# Substitutions in a nanobody against a Bro-N domain-containing protein

The target is a Bro-N domain-containing protein from Bacillales.

Target sequence: MAAEQRLSQVLTKKLGYYVPISEIGYETIWFMKDEVDNKLIPPQIIEHLAQPIIANSASFTDADGNYYLVIIIEIGLPEPYEVWLVNDEIVSDFLGDVD

Starting nanobody, numbered sequentially along the chain: QVQLVETGGGLVQPGGSLRLSCTASGFTFGSKYDNWVRQAPGKGLEWLSGIRVDTGTTYYADSVKGRFTISRDNAKNTLYLQMNSLQPDDTAVYFCAKLVRRRFGRFDIPYYRAYWGQGTQVTVSS

All structures and effects described here come from computational prediction, and none has been confirmed by experiment.

## L99→N

The first candidate carries L99→N in the nanobody's CDR3 loop, and its predicted affinity is lower than the starting design's. Leucine rests against the target's W30, whereas with asparagine the nanobody cannot be placed reliably. A polar amide is probably a poor replacement for a hydrocarbon beside the tryptophan ring.

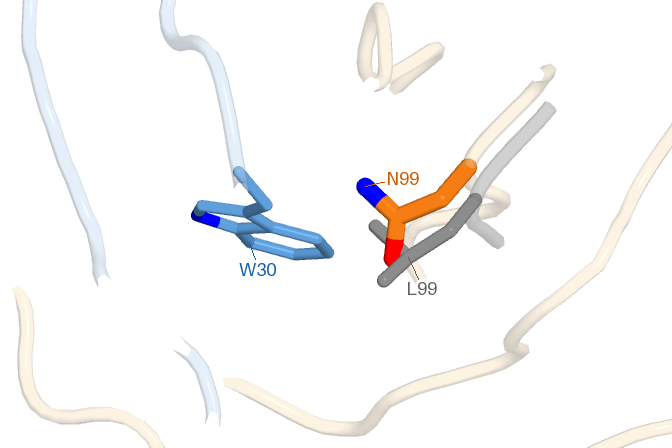
L99→N beside the target's W30, with the old side chain in gray, the new one in orange and the target in blue. The close-ups each come from a single predicted structure, whose polar contacts are dashed; a bond that most other predictions lack is treated as absent in the text.

## L99→V

At the same position, L99→V gives a predicted loss, leaving the starting design in place. The modelled complex is again uncertain. Valine is hydrophobic like leucine but shorter and branched nearer the backbone, which suggests that contact with the target's W30 takes reach as well as nonpolar character.

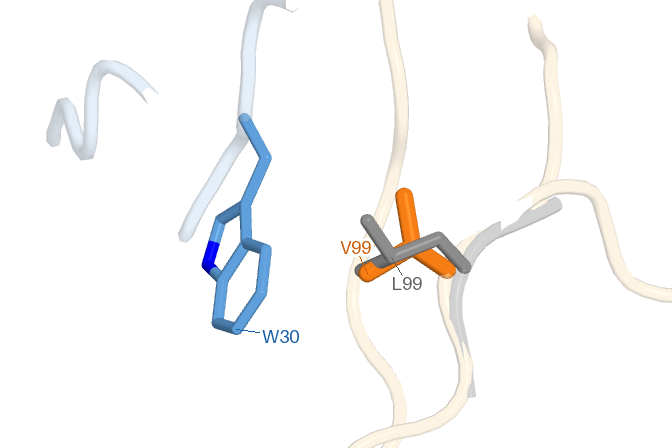
L99→V, shown with the target's W30.

## A114→T

The CDR3 substitution A114→T is predicted to be harmful and is dropped. Alanine's methyl group lies against the target's W30, and no dependable binding arrangement emerges with threonine. There may be too little room for a branched side chain.

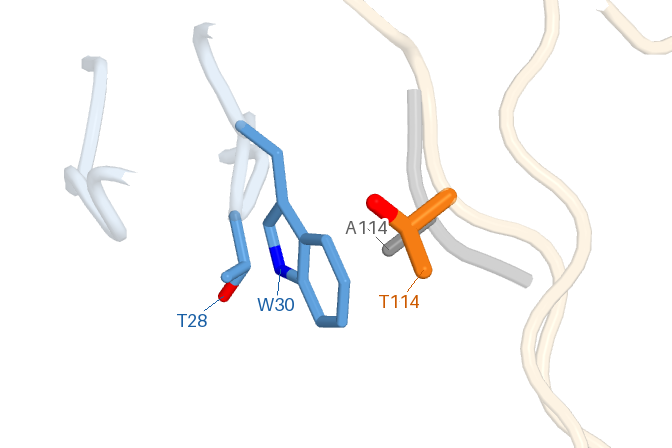
A114→T near T28 and W30 of the target.

## N35→S

In CDR1, N35→S leaves predicted affinity about the same. Asparagine contacts the target's W30, which the shorter serine only grazes. Meanwhile, the nanobody's P110 takes over from its Y112 in packing against the target's E35. The asparagine contact seems dispensable, but without a gain, N35 stays.

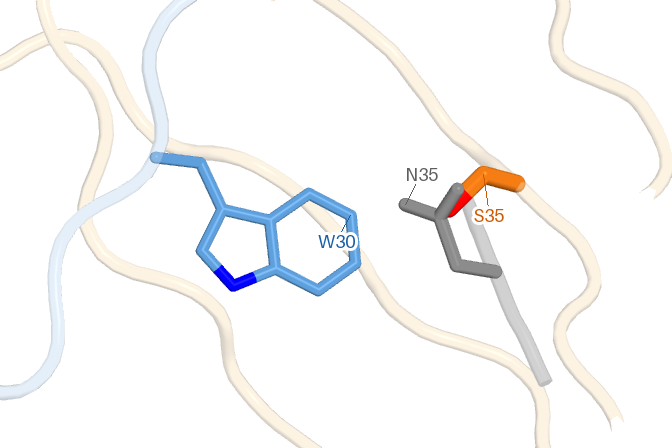
N35→S alongside the target's W30.

## F107→G

With F107→G in CDR3, predicted affinity is higher, and this candidate becomes the best design so far. Phenylalanine leans on the target's D88, while glycine hardly reaches it. The new contacts arise elsewhere: the nanobody's F104 meets the target's I29 and I71, and the nanobody's Y111 forms a hydrogen bond with the target's E27. Replacing a bulky ring with flexible glycine may let the loop settle so that its other residues fit better.

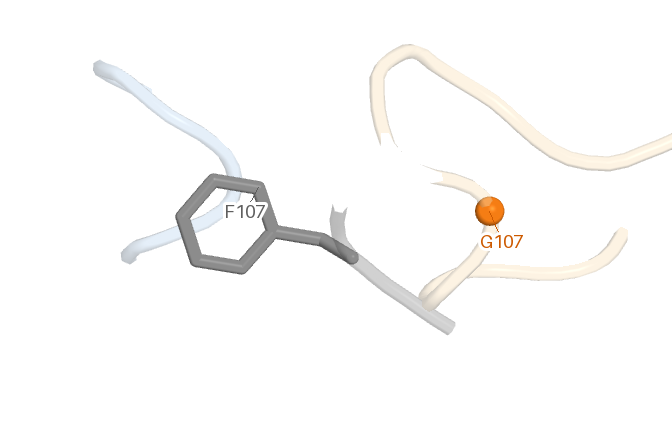
F107→G, with the earlier nanobody superimposed on the new pose.

## N35→Y

N35→Y causes a large predicted loss against the best design so far and is discarded. Asparagine sits against the target's W30, but tyrosine leaves the nanobody's placement in doubt. Since the smaller serine is tolerated, crowding by the large ring is a plausible cause.

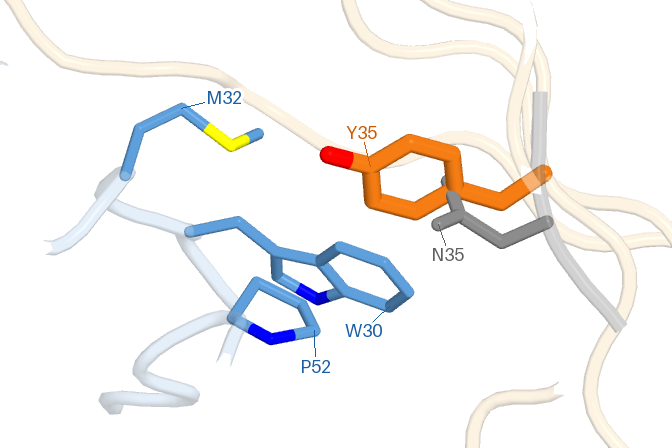
N35→Y among the target's W30, M32 and P52.

## Y112→W

Predicted affinity is lower with Y112→W in CDR3, so tyrosine stays. Tyrosine makes a backbone-to-backbone hydrogen bond with the target's W30, lies against W30, M32 and E35, and hydrogen bonds to E35. Tryptophan preserves all of this except the packing against E35. That difference may not explain the loss, and the larger ring could simply fit less comfortably.

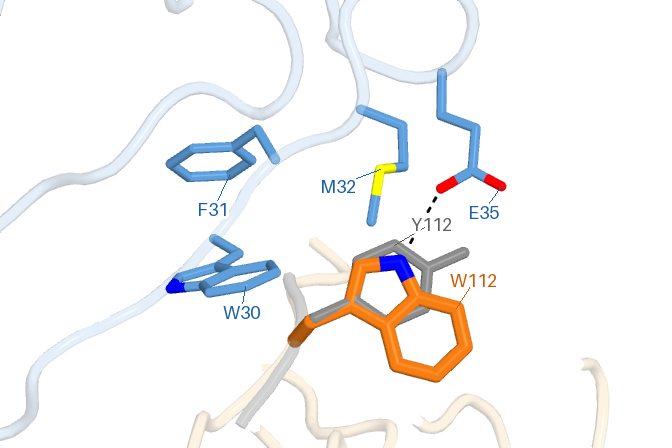
Y112→W with target residues W30, F31, M32 and E35.

## Y112→V

The next candidate, Y112→V, has much lower predicted affinity and is set aside. In place of tyrosine's contacts with the target's W30, M32 and E35, there is no trustworthy model of the complex. Valine is probably too short to cover the surface that an aromatic ring spans.

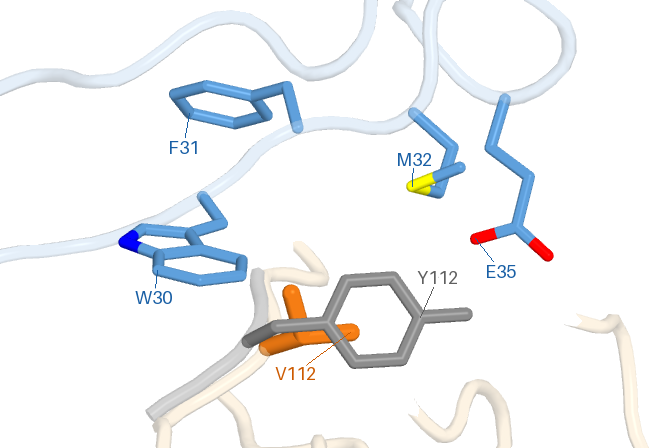
Y112→V facing the target's W30, F31, M32 and E35.

## I109→H

I109→H, also in CDR3, is predicted to be harmful, and isoleucine is retained. It only brushes the target's L40, L85 and D88, yet with histidine the binding mode becomes uncertain. Such light contacts explain little, although a polar ring may be unwelcome near the leucines.

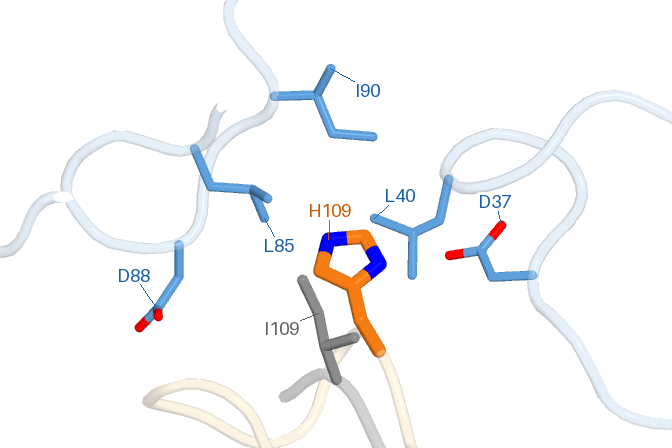
I109→H near the target's D37, L40, L85, D88 and I90.

## R106→N

R106→N in CDR3 brings a predicted gain and joins F107→G in the best design so far. Both arginine and asparagine use their backbone to hydrogen bond with the target's D88, so the contacts do not account for the improvement. Evidently the predictions do not require a positive charge here, despite the nearby acid.

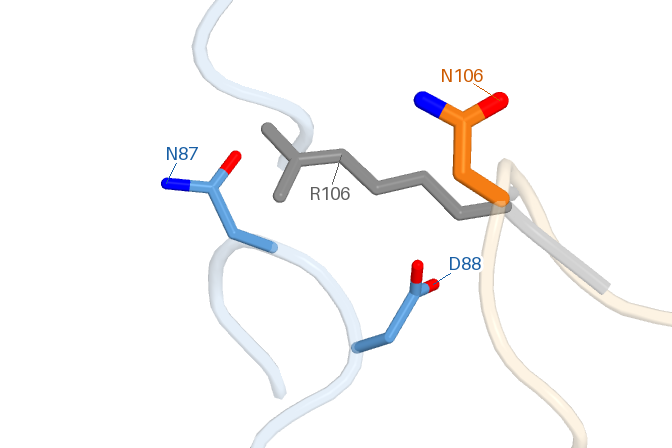
R106→N beside N87 and D88 of the target.

## L99→F

L99→F produces a large predicted gain and is carried forward with the substitutions at 106 and 107. Leucine contacts only W30 on the target, while phenylalanine also reaches M32 and P52. The surroundings adjust: the nanobody's Y33 now rests against the target's E35, and the nanobody's N35, V37 and A97 lose their packing with W30. Taken with the asparagine and valine results, this suggests that the site rewards a hydrophobic side chain large enough to bridge neighboring nonpolar residues.

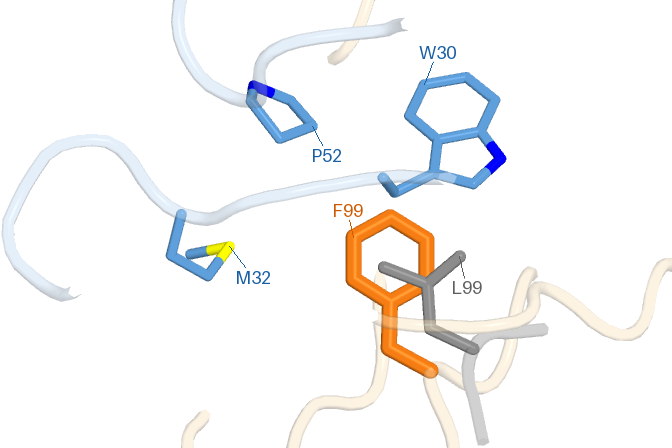
L99→F with the target's W30, M32 and P52.

## G107→F

Restoring the original residue with G107→F lowers predicted affinity, so glycine remains. In the best design so far, glycine's backbone hydrogen bonds to the target's D88. Phenylalanine trades that bond for packing against the target's L85, D88 and I90. The nanobody's I109 gains contact with the target's L40, but the nanobody's Y111 no longer packs against the target's E27. The added contacts apparently do not repay the disturbance to the loop.

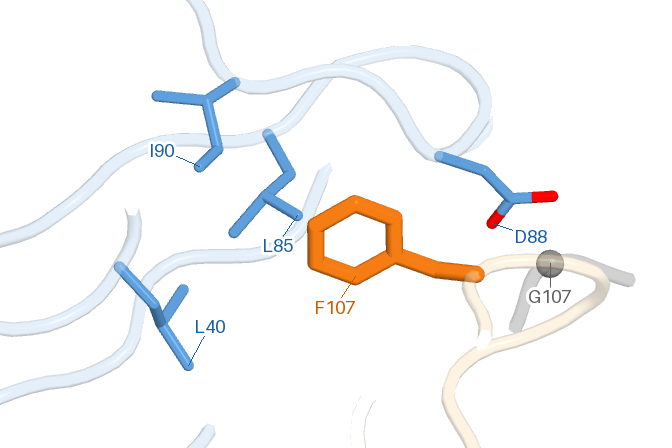
G107→F among target residues L40, L85, D88 and I90.

## Y112→F

Y112→F is predicted to be harmless but offers no advantage, and it is not adopted. Phenylalanine keeps the backbone bond to the target's W30 and the packing with W30 and M32. It adds contact with the target's F31 while giving up both interactions with E35. Alongside tryptophan and valine, this points to a ring of the right size mattering more than tyrosine's hydroxyl.

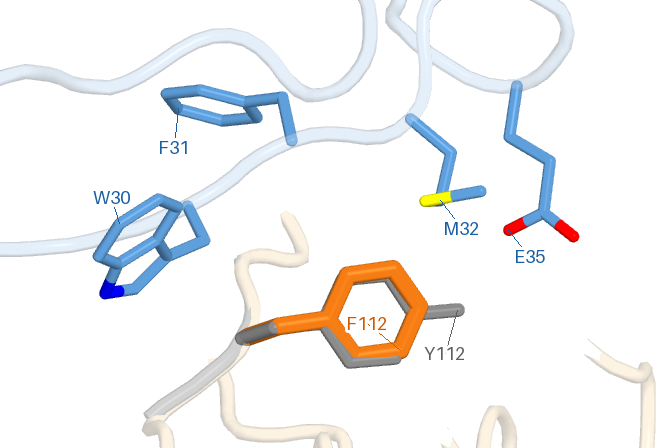
Y112→F next to the target's W30, F31, M32 and E35.

## R113→K

Predicted affinity is essentially unchanged by R113→K in CDR3, and arginine stays. Either residue forms a salt bridge with the target's E27, so the two positively charged groups appear interchangeable here.

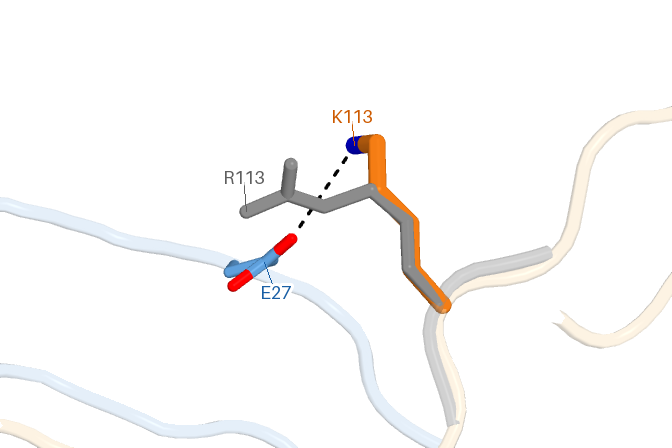
R113→K opposite the target's E27.

## P110→Y

The CDR3 substitution P110→Y is predicted to be neutral and is not kept. Proline and tyrosine both make only glancing contact with the target's F31. Elsewhere, the nanobody's I109 picks up the target's L40, while the nanobody's F104 loses F31. The side chain at 110 seems to contribute little directly.

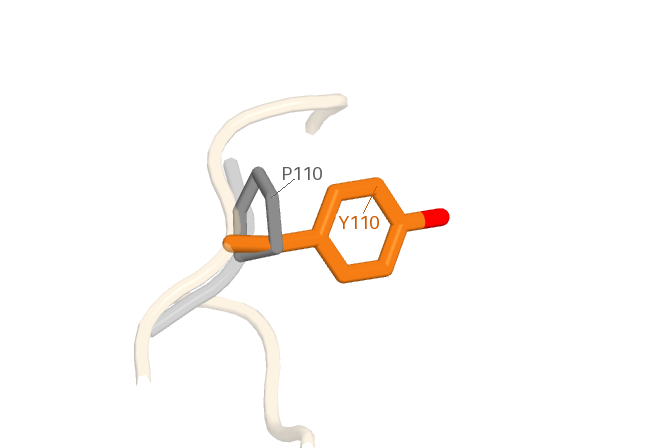
P110→Y in close-up, with no target residue near enough to draw.

## G107→N

G107→N results in a predicted loss, so glycine is kept. Glycine bonds through its own backbone to the target's D88, whereas asparagine bonds to the backbone of D88 and packs against that residue. Both a polar and an aromatic side chain fare worse than glycine, suggesting that its small size or backbone freedom is what counts.

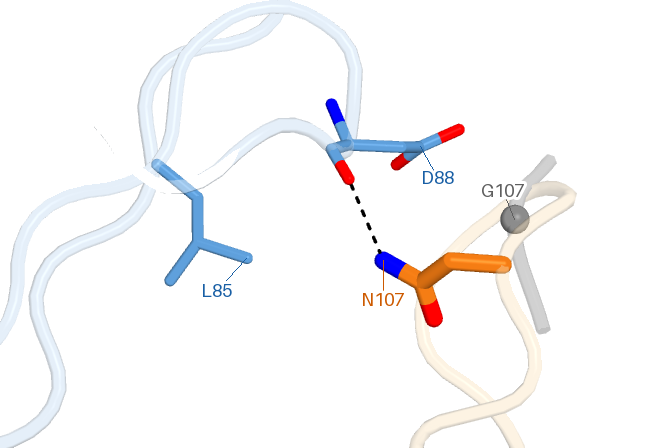
G107→N near the target's L85 and D88.

## Y111→H

With Y111→H in CDR3, predicted affinity holds about level, and the best design so far is unchanged. Histidine still lies against the target's I29 and F31 but loses tyrosine's hydrogen bond and packing with E27. The nanobody's R102 forms a salt bridge with E27, which may compensate. The nanobody's F104 also exchanges contact with the target's F31 for S57.

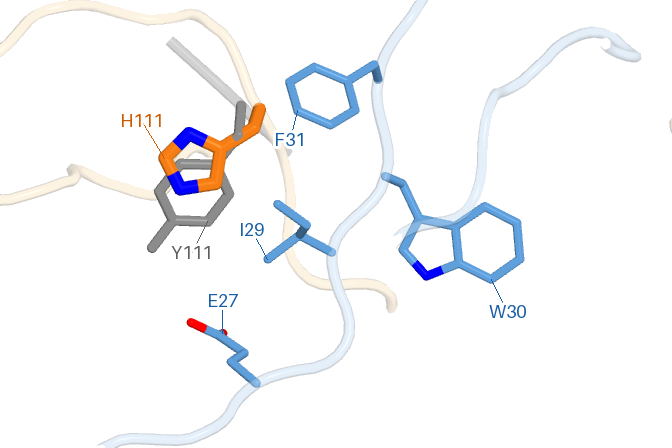
Y111→H with target residues E27, I29, W30 and F31.

## A114→E

A114→E is predicted to be very harmful and is rejected. Alanine fits against the target's W30, while glutamate yields no convincing complex. As with threonine, extra bulk is a likely problem, perhaps worsened by burying a negative charge beside the ring.

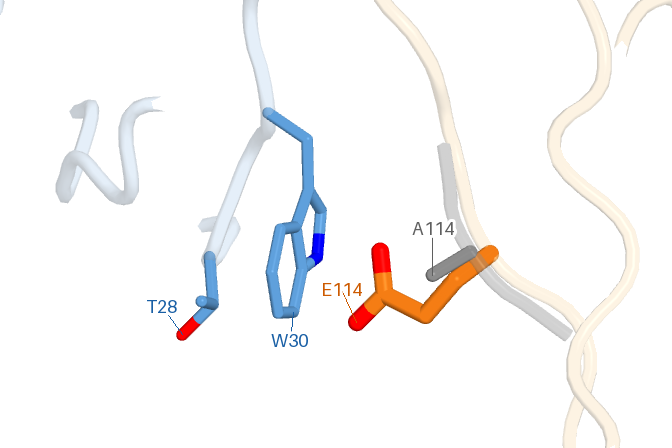
A114→E beside the target's T28 and W30.

## L99→F/R106→N/F107→G

The best design overall combines L99→F/R106→N/F107→G. Its predicted affinity is much higher than the starting nanobody's, and its interface is modelled with confidence.

Final sequence: QVQLVETGGGLVQPGGSLRLSCTASGFTFGSKYDNWVRQAPGKGLEWLSGIRVDTGTTYYADSVKGRFTISRDNAKNTLYLQMNSLQPDDTAVYFCAKFVRRRFGNGDIPYYRAYWGQGTQVTVSS

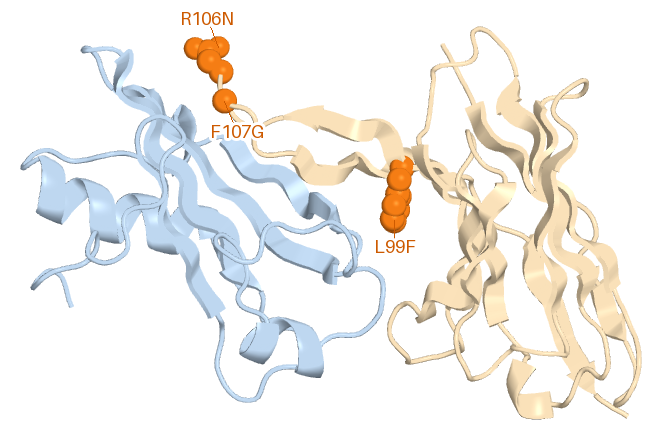
The final complex, with the target in pale blue, the nanobody in pale orange and the side chains that differ from the start as orange spheres.

## What this target wants from a binder

The predictions favor aromatic coverage of the target's W30, M32 and P52. The nanobody supplies it with phenylalanine at 99 and tyrosine or phenylalanine at 112, whose backbone also bonds to W30. Its Y33, small A114 and framework residues W47 and W116 complete this patch.

The nanobody's F104 and Y111 cover a second hydrophobic patch, formed by the target's I29, F31, L69 and I71, and histidine is tolerated at 111. The target's acidic residues take polar partners: E27 pairs with arginine or lysine at 113, E35 with the nanobody's Y33 and Y112, and D88 with the backbone at 106 and 107, where asparagine and glycine do best among the residues tried.

The predictions argue against short or polar residues at nanobody position 99, replacing G107, enlarging A114, and placing tyrosine at 35, histidine at 109, or valine or tryptophan at 112.